# Fitting a nanobody to an SCP2 domain

How does a binder grip a surface where oily side chains, charged groups and exposed backbone lie side by side? Each polar group it buries gives up water and needs a new partner, while each hydrophobic patch needs a matching shape. Here a nanobody (VHH) faces that problem on an SCP2 domain-containing protein. All structures and binding effects below are inferred by computation, not observed in experiments.

Target sequence: MPDAQTSFTQNIPKSIESDLDKARAVDAVFLFRVNGDGGGVWTVNMKDDPGVSEGDSGNAECTIELSTDDWKAMSEKPASAMQLFLQGKIKVTGNALLATKLQSVIG

Starting nanobody: QLQLVESGGGLVQAGGSLRLSCTASGFASTMGWFRQGPGKEREFVASKRSDGGSTNYADSVKGRFTISRDNAKNTLYLQMNSLKSEDTAVYYCAARNRPRLYVRKVEDYYAYWGKGTRVTVSS

Predicted starting complex, target first:
């Protein structure tokens, strides 16, 4: 089970590298705020320059906020992202329609 | 080895416009603009790929700034409209040819940097 640190520093970057065209097709920049022990803040660019940077780059179109525990749940079962959102466990700000693309980001 | 030369900076009144240019000595797959205001850290402004892909802007400049490229001339432009005193900064052109998939800060994606051009917005 990947924690947030492993996911953002290793797994998501490797997924992007494996298919850059798929990453660019998402056509969005996301800010993730993962709260709690082992969390952090990351910008995930799936648009002009696919990759992951630490912190807030100031160009995200959609901000996703959740706990470290909910991150683990969603990363293990990416299809559960919609259910977590409907339960209020994932807070979305900015262009909320982009949140429907979370499975593409997480893999 | 890739050289970037910015031009077009200067003094302008608030509400005014400036156009920055950056000429690269060769091909760059992604070019972008960063800026550093007085006492502030360098921040992302805008970027554009050579293949005509998506353009991205920092929230602070969206709707006022437009980035464009002339690939035949290896030149990047930044049209800055409705300038505010907060836009006062040294503007840096930056470029890269290969993706960096994880970085500790966004400017670390870029391997090549110009020396910057100063923009001062007076009230």
């Amino acid at each position: 089970m990947p924690d947030a640190q492993t996911s953002f520093t290793q797994n998501i970057p490797k997924s992007i590298e494996s298919d850059l065209d798929k990453a660019r097709a998402v056509d969005a920049v996301f800010l993730f705020r993962v709260n709690g022990d082992g969390g952090g803040v990351w910008t995930v660019n799936m648009k002009d320059d696919p990759g992951v940077s630490e912190g807030d780059s100031g160009n995200a179109e959609c901000t996703i906020e959740l706990s470290t525990d909910d991150w683990k749940a969603m990363s293990e079962k990416p299809a559960s992202a919609m259910q977590l959102f409907l339960q209020g466990k994932i807070k979305v700000t900015g262009n909320a329609l982009l949140a429907t693309k979370l499975q593409s980001v997480i893999g | 080895q890739l050289q970037l030369v910015e031009s077009g900076g200067g003094l302008v009144q608030a509400g005014g416009s400036l156009r920055l240019s950056c000429t690269a000595s060769g091909f760059a797959s992604t070019m972008g603009w960063f800026r550093q205001g007085p006492g502030k850290e360098r921040e992302f402004v805008a970027s554009k790929r050579s293949d005509g892909g998506s353009t991205n802007y920092a929230d602070s400049v969206k709707g006022r700034f437009t980035i464009s490229r002339d690939n035949a001339k290896n030149t990047l432009y930044l049209q800055m409209n409705s300038l505010k005193s907060e836009d006062t900064a040294v503007y840096y052109c930056a470029a890269r040819n290969r993706p960096r998939l994880y970085v500790r800060k966004v400017e670390d994606y870029y391997a090549y940097w110009g020396k910057g051009t100063r923009v001062t917005v007076s009230s």

Numbering runs sequentially along each chain, not by an antibody scheme. Each trial is compared with the parent sequence, the best design so far.

## Trial 1: S54R

Problem: The S54R variant binds better than the parent sequence. Agree or disagree?

Solution: Disagree; it is predicted to bind worse. Binder Ser54 hydrogen-bonds to target Asp27 and rests against target Lys47. With arginine, the complex cannot be modelled reliably. A long cation may fit poorly beside that lysine.

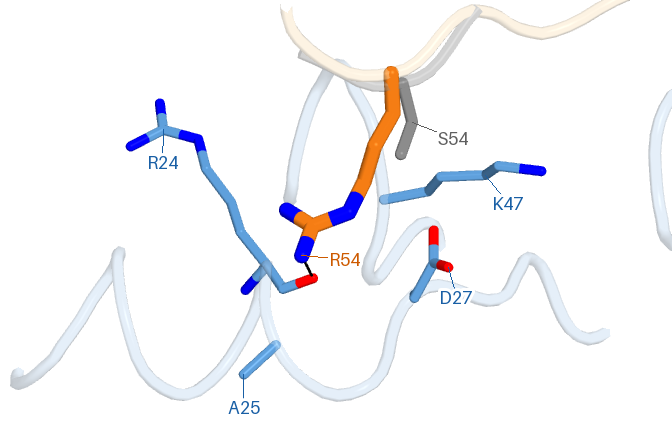
S54R near target Asp27 and Lys47, with the old side chain gray, the new one orange and target residues blue. Only one of the repeated predictions is pictured each time, with dashes for its possible hydrogen bonds; the text counts only contacts that most of the models share.

## Trial 2: R96H and Y102L

Problem: How do R96H and Y102L together affect binding?

Solution: They erode predicted binding. Binder Arg96 forms a salt bridge with target Asp49, while binder Tyr102 lies against target Phe8, Thr9, Pro13 and Val52 and hydrogen-bonds to Trp42 and Glu54. The variant's placement is uncertain, and neither change can be blamed alone.

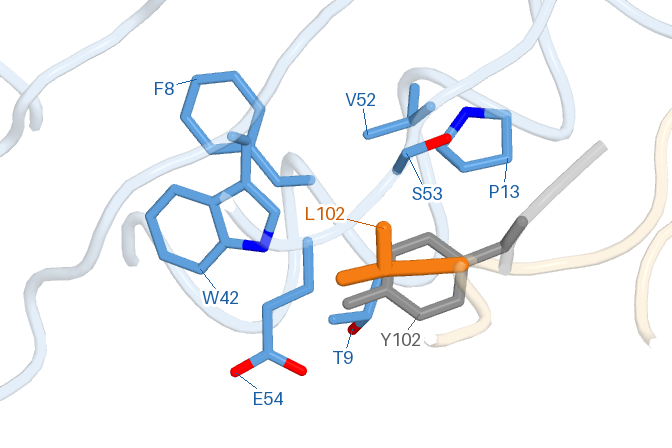
Y102L among target Phe8, Pro13, Trp42 and Glu54.

## Trial 3: V103P and R104G

Problem: V103P with R104G: good idea or bad idea?

Solution: Bad idea; modelled binding drops. Binder Val103 pairs its backbone with target strand residues Val52 and Glu54, and binder Arg104 leans on that glutamate. No dependable binding geometry emerges. Proline lacks an amide hydrogen and glycine adds flexibility, so either could upset the pairing.

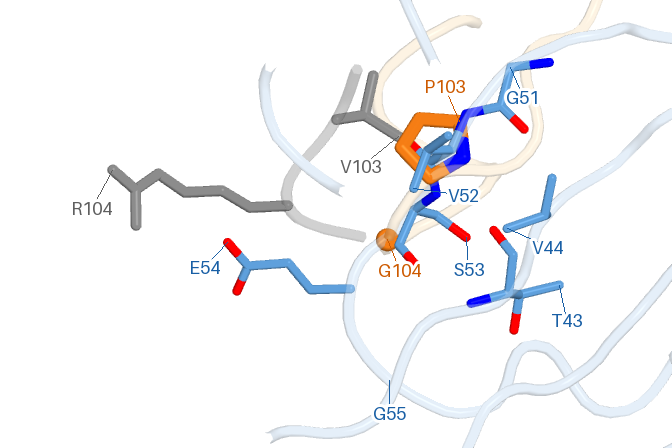
V103P and R104G, overlaid on the parent's pose, beside target Val52, Ser53 and Glu54.

## Trial 4: L101F

Problem: Is L101F expected to increase affinity?

Solution: Yes, a large increase is expected. The binder's Leu101 side chain touches target Glu17. Phenylalanine also reaches Pro13, Ile16 and Leu20 on that helical surface, keeping the backbone bond to target Val52. Covering this hydrophobic patch probably outweighs binder Tyr102's lost packing against target Trp42. L101F joins the parent sequence.

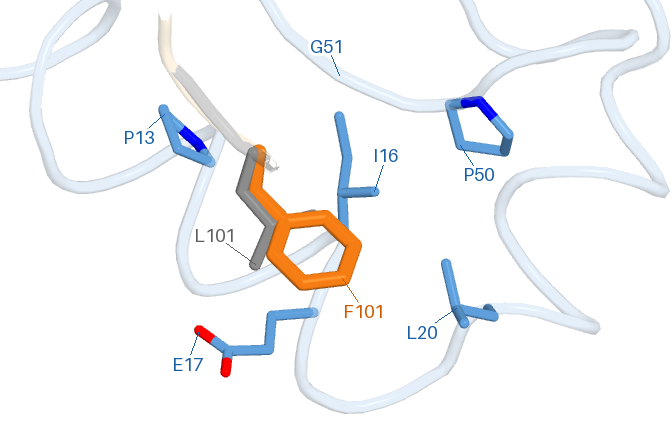
L101F beside target Pro13, Ile16, Glu17 and Leu20.

## Trial 5: V103Q

Problem: V103Q makes a better binder. Agree or disagree?

Solution: Disagree; predicted binding is far worse. Binder Val103 sits against target Ser53, and the glutamine variant finds no convincing fit. Valine branches at its beta carbon, which favors an extended backbone, so glutamine may support the strand pairing less well.

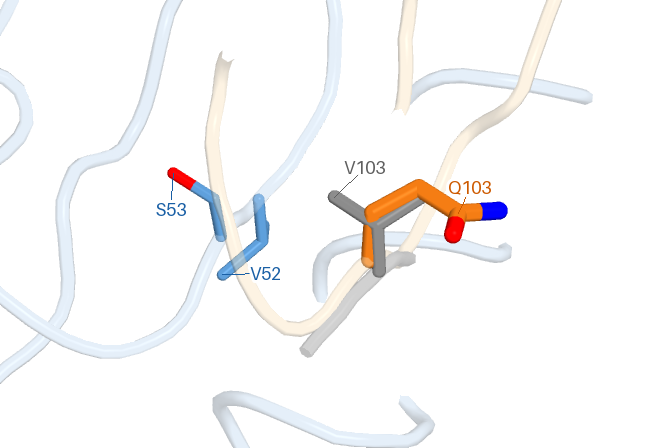
V103Q beside target Val52 and Ser53.

## Trial 6: Y109R

Problem: What does Y109R do to binding?

Solution: It boosts predicted binding. Like binder Tyr109, arginine touches target Gly51 and hydrogen-bonds to the Val52 backbone. It trades contact with target Ser53 for a salt bridge to Asp49, which plausibly suits this acidic loop. Binder Arg49 and Asn56 also gain hydrogen bonds to the target's backbone. Y109R is carried forward.

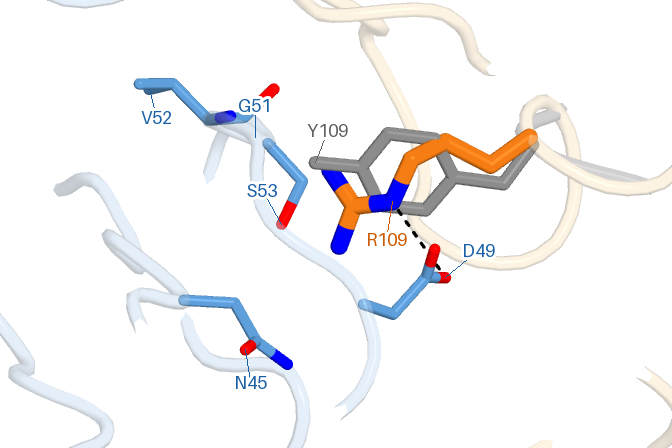
Y109R near target Asp49, Gly51 and Val52.

## Trial 7: K48I and F101L

Problem: Is pairing K48I with F101L a good idea or a bad one?

Solution: A bad one; computed binding drops. Binder Leu101 loses the ring's contacts with target Ile16 and Leu20. Binder position 48, previously without a steady partner, just grazes target Asp48, while binder Ser54 shifts from target Asp27 and Lys47 to Asp48. Lost hydrophobic packing is a likely cause, though this trial does not isolate it.

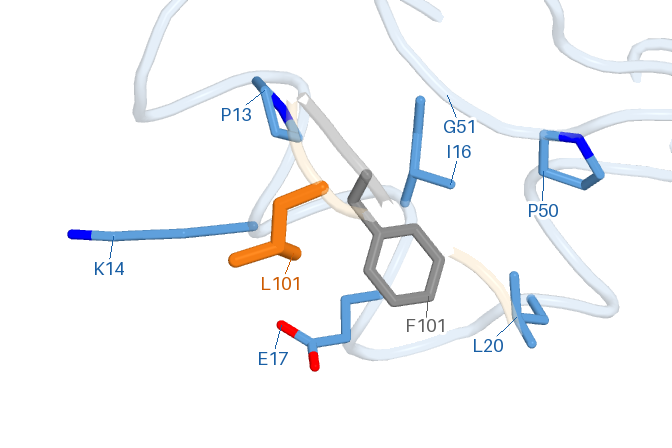
F101L near target Pro13, Ile16, Glu17 and Leu20.

## Trial 8: N56F

Problem: Should we expect N56F to raise affinity?

Solution: No; a large decrease is expected. Binder Asn56 nestles against target loop residues Asp48 and Asn59, hydrogen-bonding to the latter's backbone. The variant cannot be placed with confidence. A bulky ring with no hydrogen-bonding groups probably clashes with this polar setting.

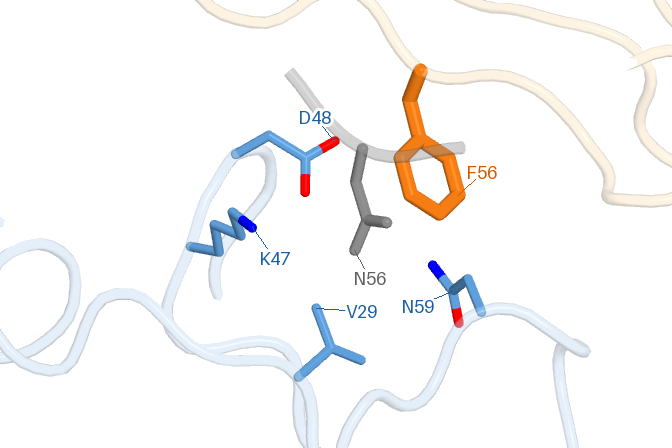
N56F near target Lys47, Asp48 and Asn59.

## Trial 9: F101V and K105N

Problem: F101V with K105N beats the parent sequence. Agree or disagree?

Solution: Disagree; modelled binding is weaker. Binder Val101 touches target Pro13 and Glu17 but misses Ile16 and Leu20. Binder position 105 only brushes target Ser53, before and after. The shorter reach at 101 seems the likelier cause, although the changes come together.

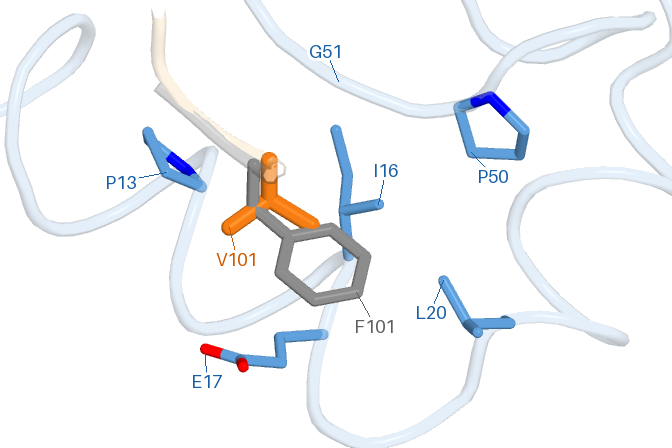
F101V beside target Pro13, Ile16, Glu17 and Leu20.

## Trial 10: F101Y

Problem: How does F101Y alter binding?

Solution: It leaves predicted binding about as it is. Binder Tyr101 keeps contact with target Pro13, Ile16 and Glu17, along with the backbone bond to Val52, but loses Leu20. Either aromatic ring appears to serve. The parent sequence keeps phenylalanine.

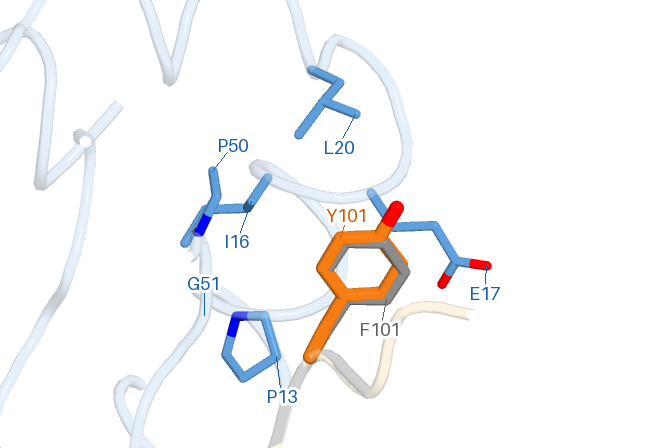
F101Y beside target Pro13, Ile16, Glu17 and Leu20.

## Trial 11: V103T

Problem: V103T: good or bad for binding?

Solution: Neither, really; computed binding holds steady. Binder Thr103 loses packing against target Ser53 but preserves the backbone bonds to Val52 and Glu54. Unlike glutamine, threonine shares valine's beta branching, suggesting that shape matters more here than oiliness. Valine stays.

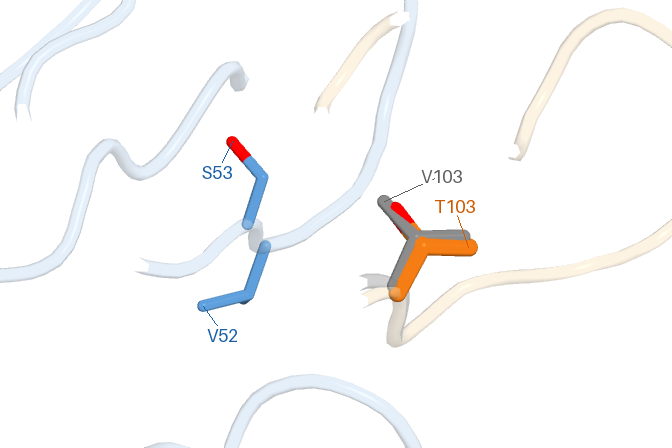
V103T beside target Val52 and Ser53.

## Trial 12: F101L

Problem: Is F101L alone expected to increase affinity?

Solution: No; a large decrease is expected. Binder Leu101 keeps its backbone bond to target Val52 but again gives up Ile16 and Leu20, supporting the value of that packing. The milder loss in trial 7 hints that K48I partly compensates there.

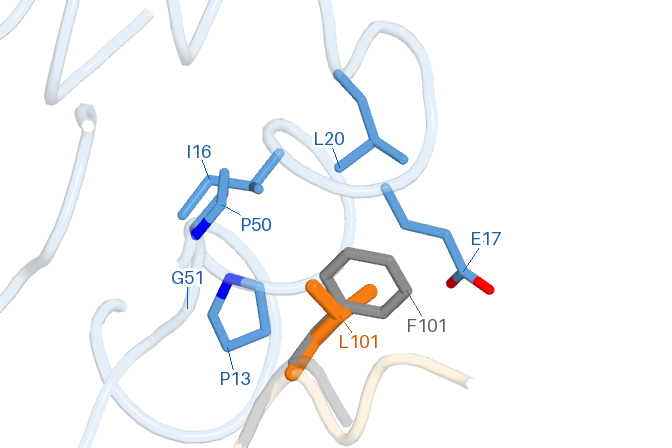
F101L with target Pro13, Ile16, Glu17 and Leu20.

## Trial 13: S54T and F101M

Problem: S54T plus F101M improves on the parent sequence. Agree or disagree?

Solution: Disagree; the pair is predicted to bind worse. Binder Met101 reaches the same target residues as phenylalanine, while binder Thr54 stays against target Lys47 but loses the hydrogen bond to Asp27. The cost could come from that bond, from replacing a rigid ring with a flexible chain, or from both.

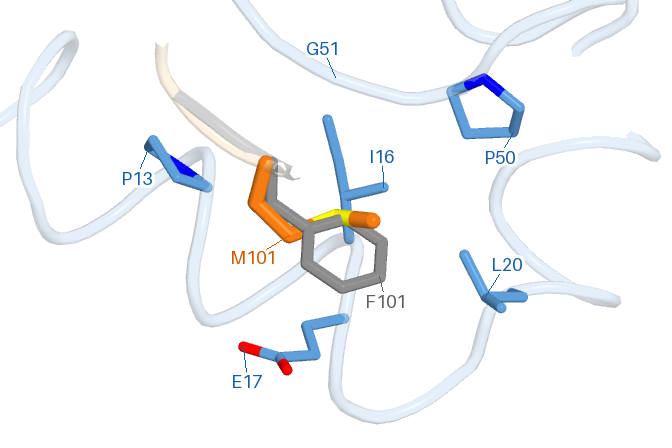
F101M beside target Pro13, Ile16, Glu17 and Leu20.

## Trial 14: N56W and R104L

Problem: Briefly, what do N56W and R104L do to binding?

Solution: They sharply erode predicted binding. In the parent sequence, binder Asn56 meets target Asp48 and Asn59, and binder Arg104 makes a salt bridge and a backbone bond with target Glu54. The variant yields no trustworthy arrangement. Trial 8 makes the bulky tryptophan a suspect, but leucine may contribute.

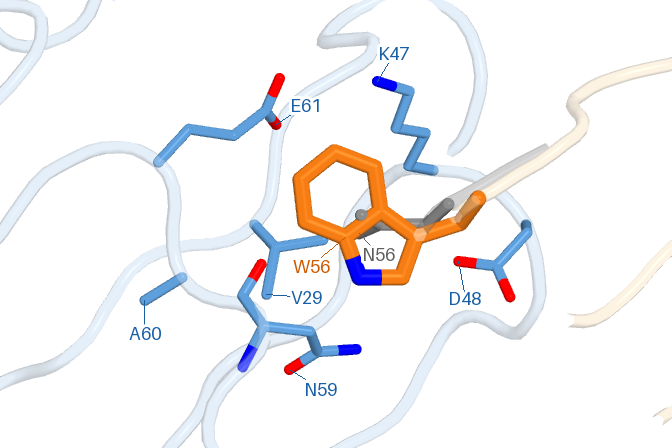
N56W near target Val29, Lys47, Asp48 and Asn59.

## Trial 15: R104N

Problem: Is R104N a good move or a bad one?

Solution: Neither; modelled affinity is about the same. Binder Asn104 only skims target Glu54, so the salt bridge disappears. Binder Tyr102 also loses its hold on that glutamate, though it regains packing against target Trp42. The bridge appears dispensable, but the parent sequence retains arginine.

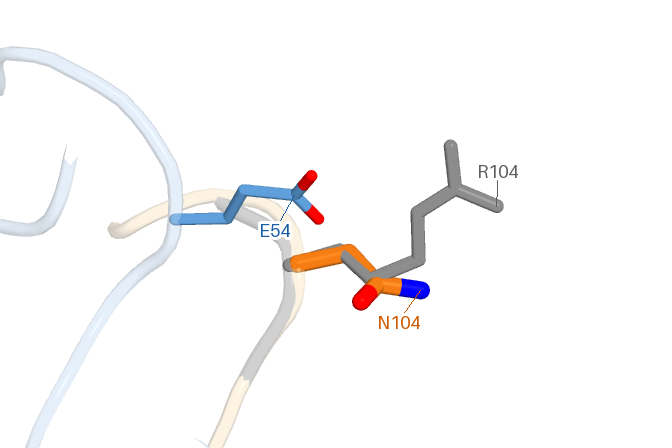
R104N beside target Glu54.

## Trial 16: N56D

Problem: Is higher affinity expected from N56D?

Solution: No; a decrease is expected. Binder Asp56 hydrogen-bonds to target Asn45 and Asn59 but loses asparagine's packing against Asp48 and Asn59. Binder Arg49 gains a salt bridge to target Asp48, apparently too little to compensate. Placing a negative charge near that aspartate may be the cost.

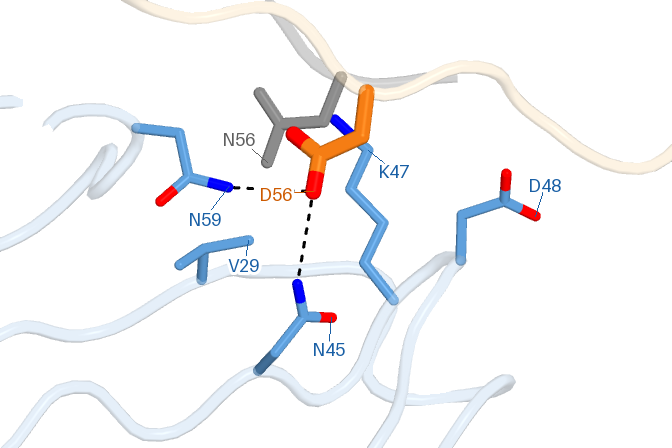
N56D near target Asn45, Asp48 and Asn59.

## Trial 17: Y102K

Problem: The Y102K variant is the better binder. Agree or disagree?

Solution: Disagree; its computed binding is far worse. Binder Tyr102 spans target Phe8, Thr9, Pro13 and Val52 and hydrogen-bonds to Glu54. With lysine, the binding geometry is unresolved. A thin, charged chain is probably a poor substitute for a ring on this largely nonpolar surface.

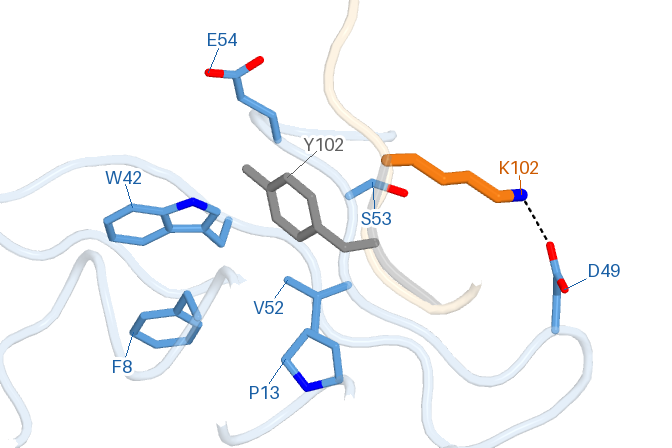
Y102K among target Phe8, Pro13, Trp42, Val52 and Glu54.

## Trial 18: V103P

Problem: How does V103P by itself affect binding?

Solution: It greatly weakens predicted binding. Binder Val103 pairs with the backbone of target Val52 and Glu54, whereas the proline variant has no reliable placement. Proline cannot donate a backbone hydrogen bond, which likely breaks the pairing even without the glycine of trial 3.

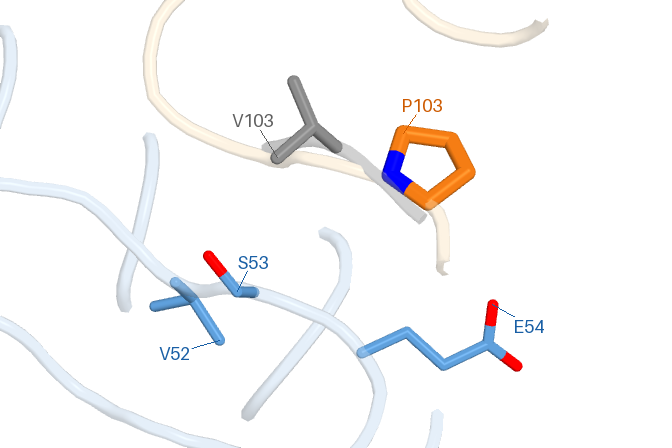
V103P beside target Val52, Ser53 and Glu54.

## Trial 19: R96F and A111E

Problem: R96F with A111E: good idea or bad idea?

Solution: Good idea; predicted affinity rises. Binder Phe96 rests against target Asp49 in place of arginine's salt bridge, while binder Arg109 still pairs with that charge. Binder position 111 has no lasting target contact either way, and binder Arg49 and Asn56 lose hydrogen bonds to the target's backbone. These contacts do not explain the gain, and neither change earns the credit alone. Both are kept.

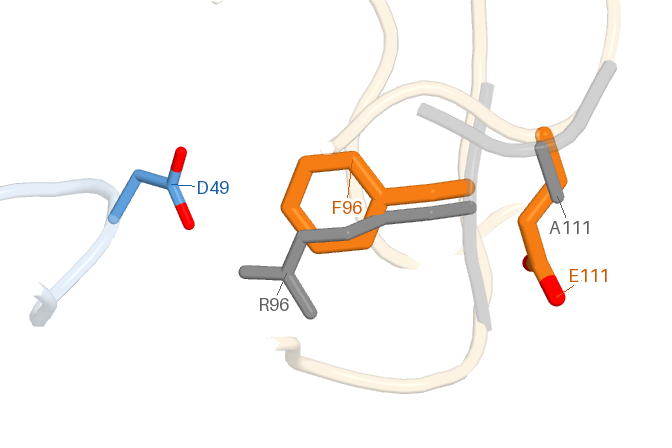
R96F and A111E, shown with target Asp49.

## What this target wants

The best design carries R96F, L101F, Y109R and A111E, and is predicted to bind far better than the start, with a confidently modelled interface.

Final nanobody: QLQLVESGGGLVQAGGSLRLSCTASGFASTMGWFRQGPGKEREFVASKRSDGGSTNYADSVKGRFTISRDNAKNTLYLQMNSLKSEDTAVYYCAAFNRPRFYVRKVEDRYEYWGKGTRVTVSS

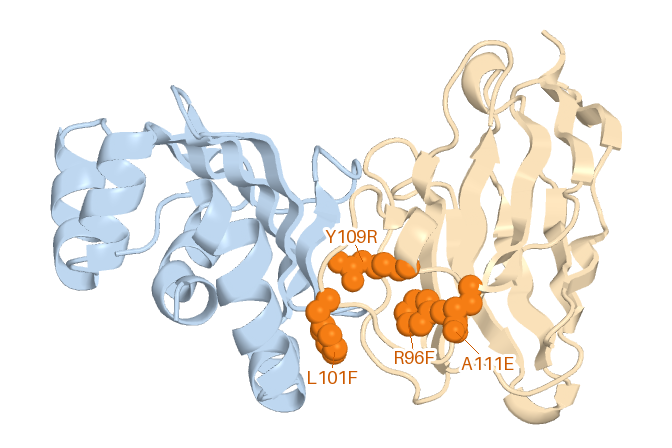
The final complex, with the target pale blue, the binder pale orange and side chains that differ from the start as orange spheres.

The predictions favor neighboring aromatic rings at the heart of the interface. Binder position 101 does best with phenylalanine or tyrosine against the target's helical patch around Pro13 and Ile16, and variants with leucine, valine or methionine there all fall behind. At binder position 102, they favor tyrosine, which combines nonpolar packing with hydrogen bonds to target Trp42 and Glu54, and strongly disfavor lysine. Next door, position 103 suits beta-branched valine or threonine for pairing with the target strand, while proline and glutamine fare badly.

Along the target's polar loops, the predictions favor arginine at binder position 109, facing target Asp49, and small, neutral asparagine at binder position 56, where rings or a negative charge are best avoided. Serine remains the best-supported choice at binder position 54, beside target Asp27. Other salt bridges look optional: binder position 104 tolerates asparagine, and phenylalanine at 96 is favored over arginine when accompanied by glutamate at 111.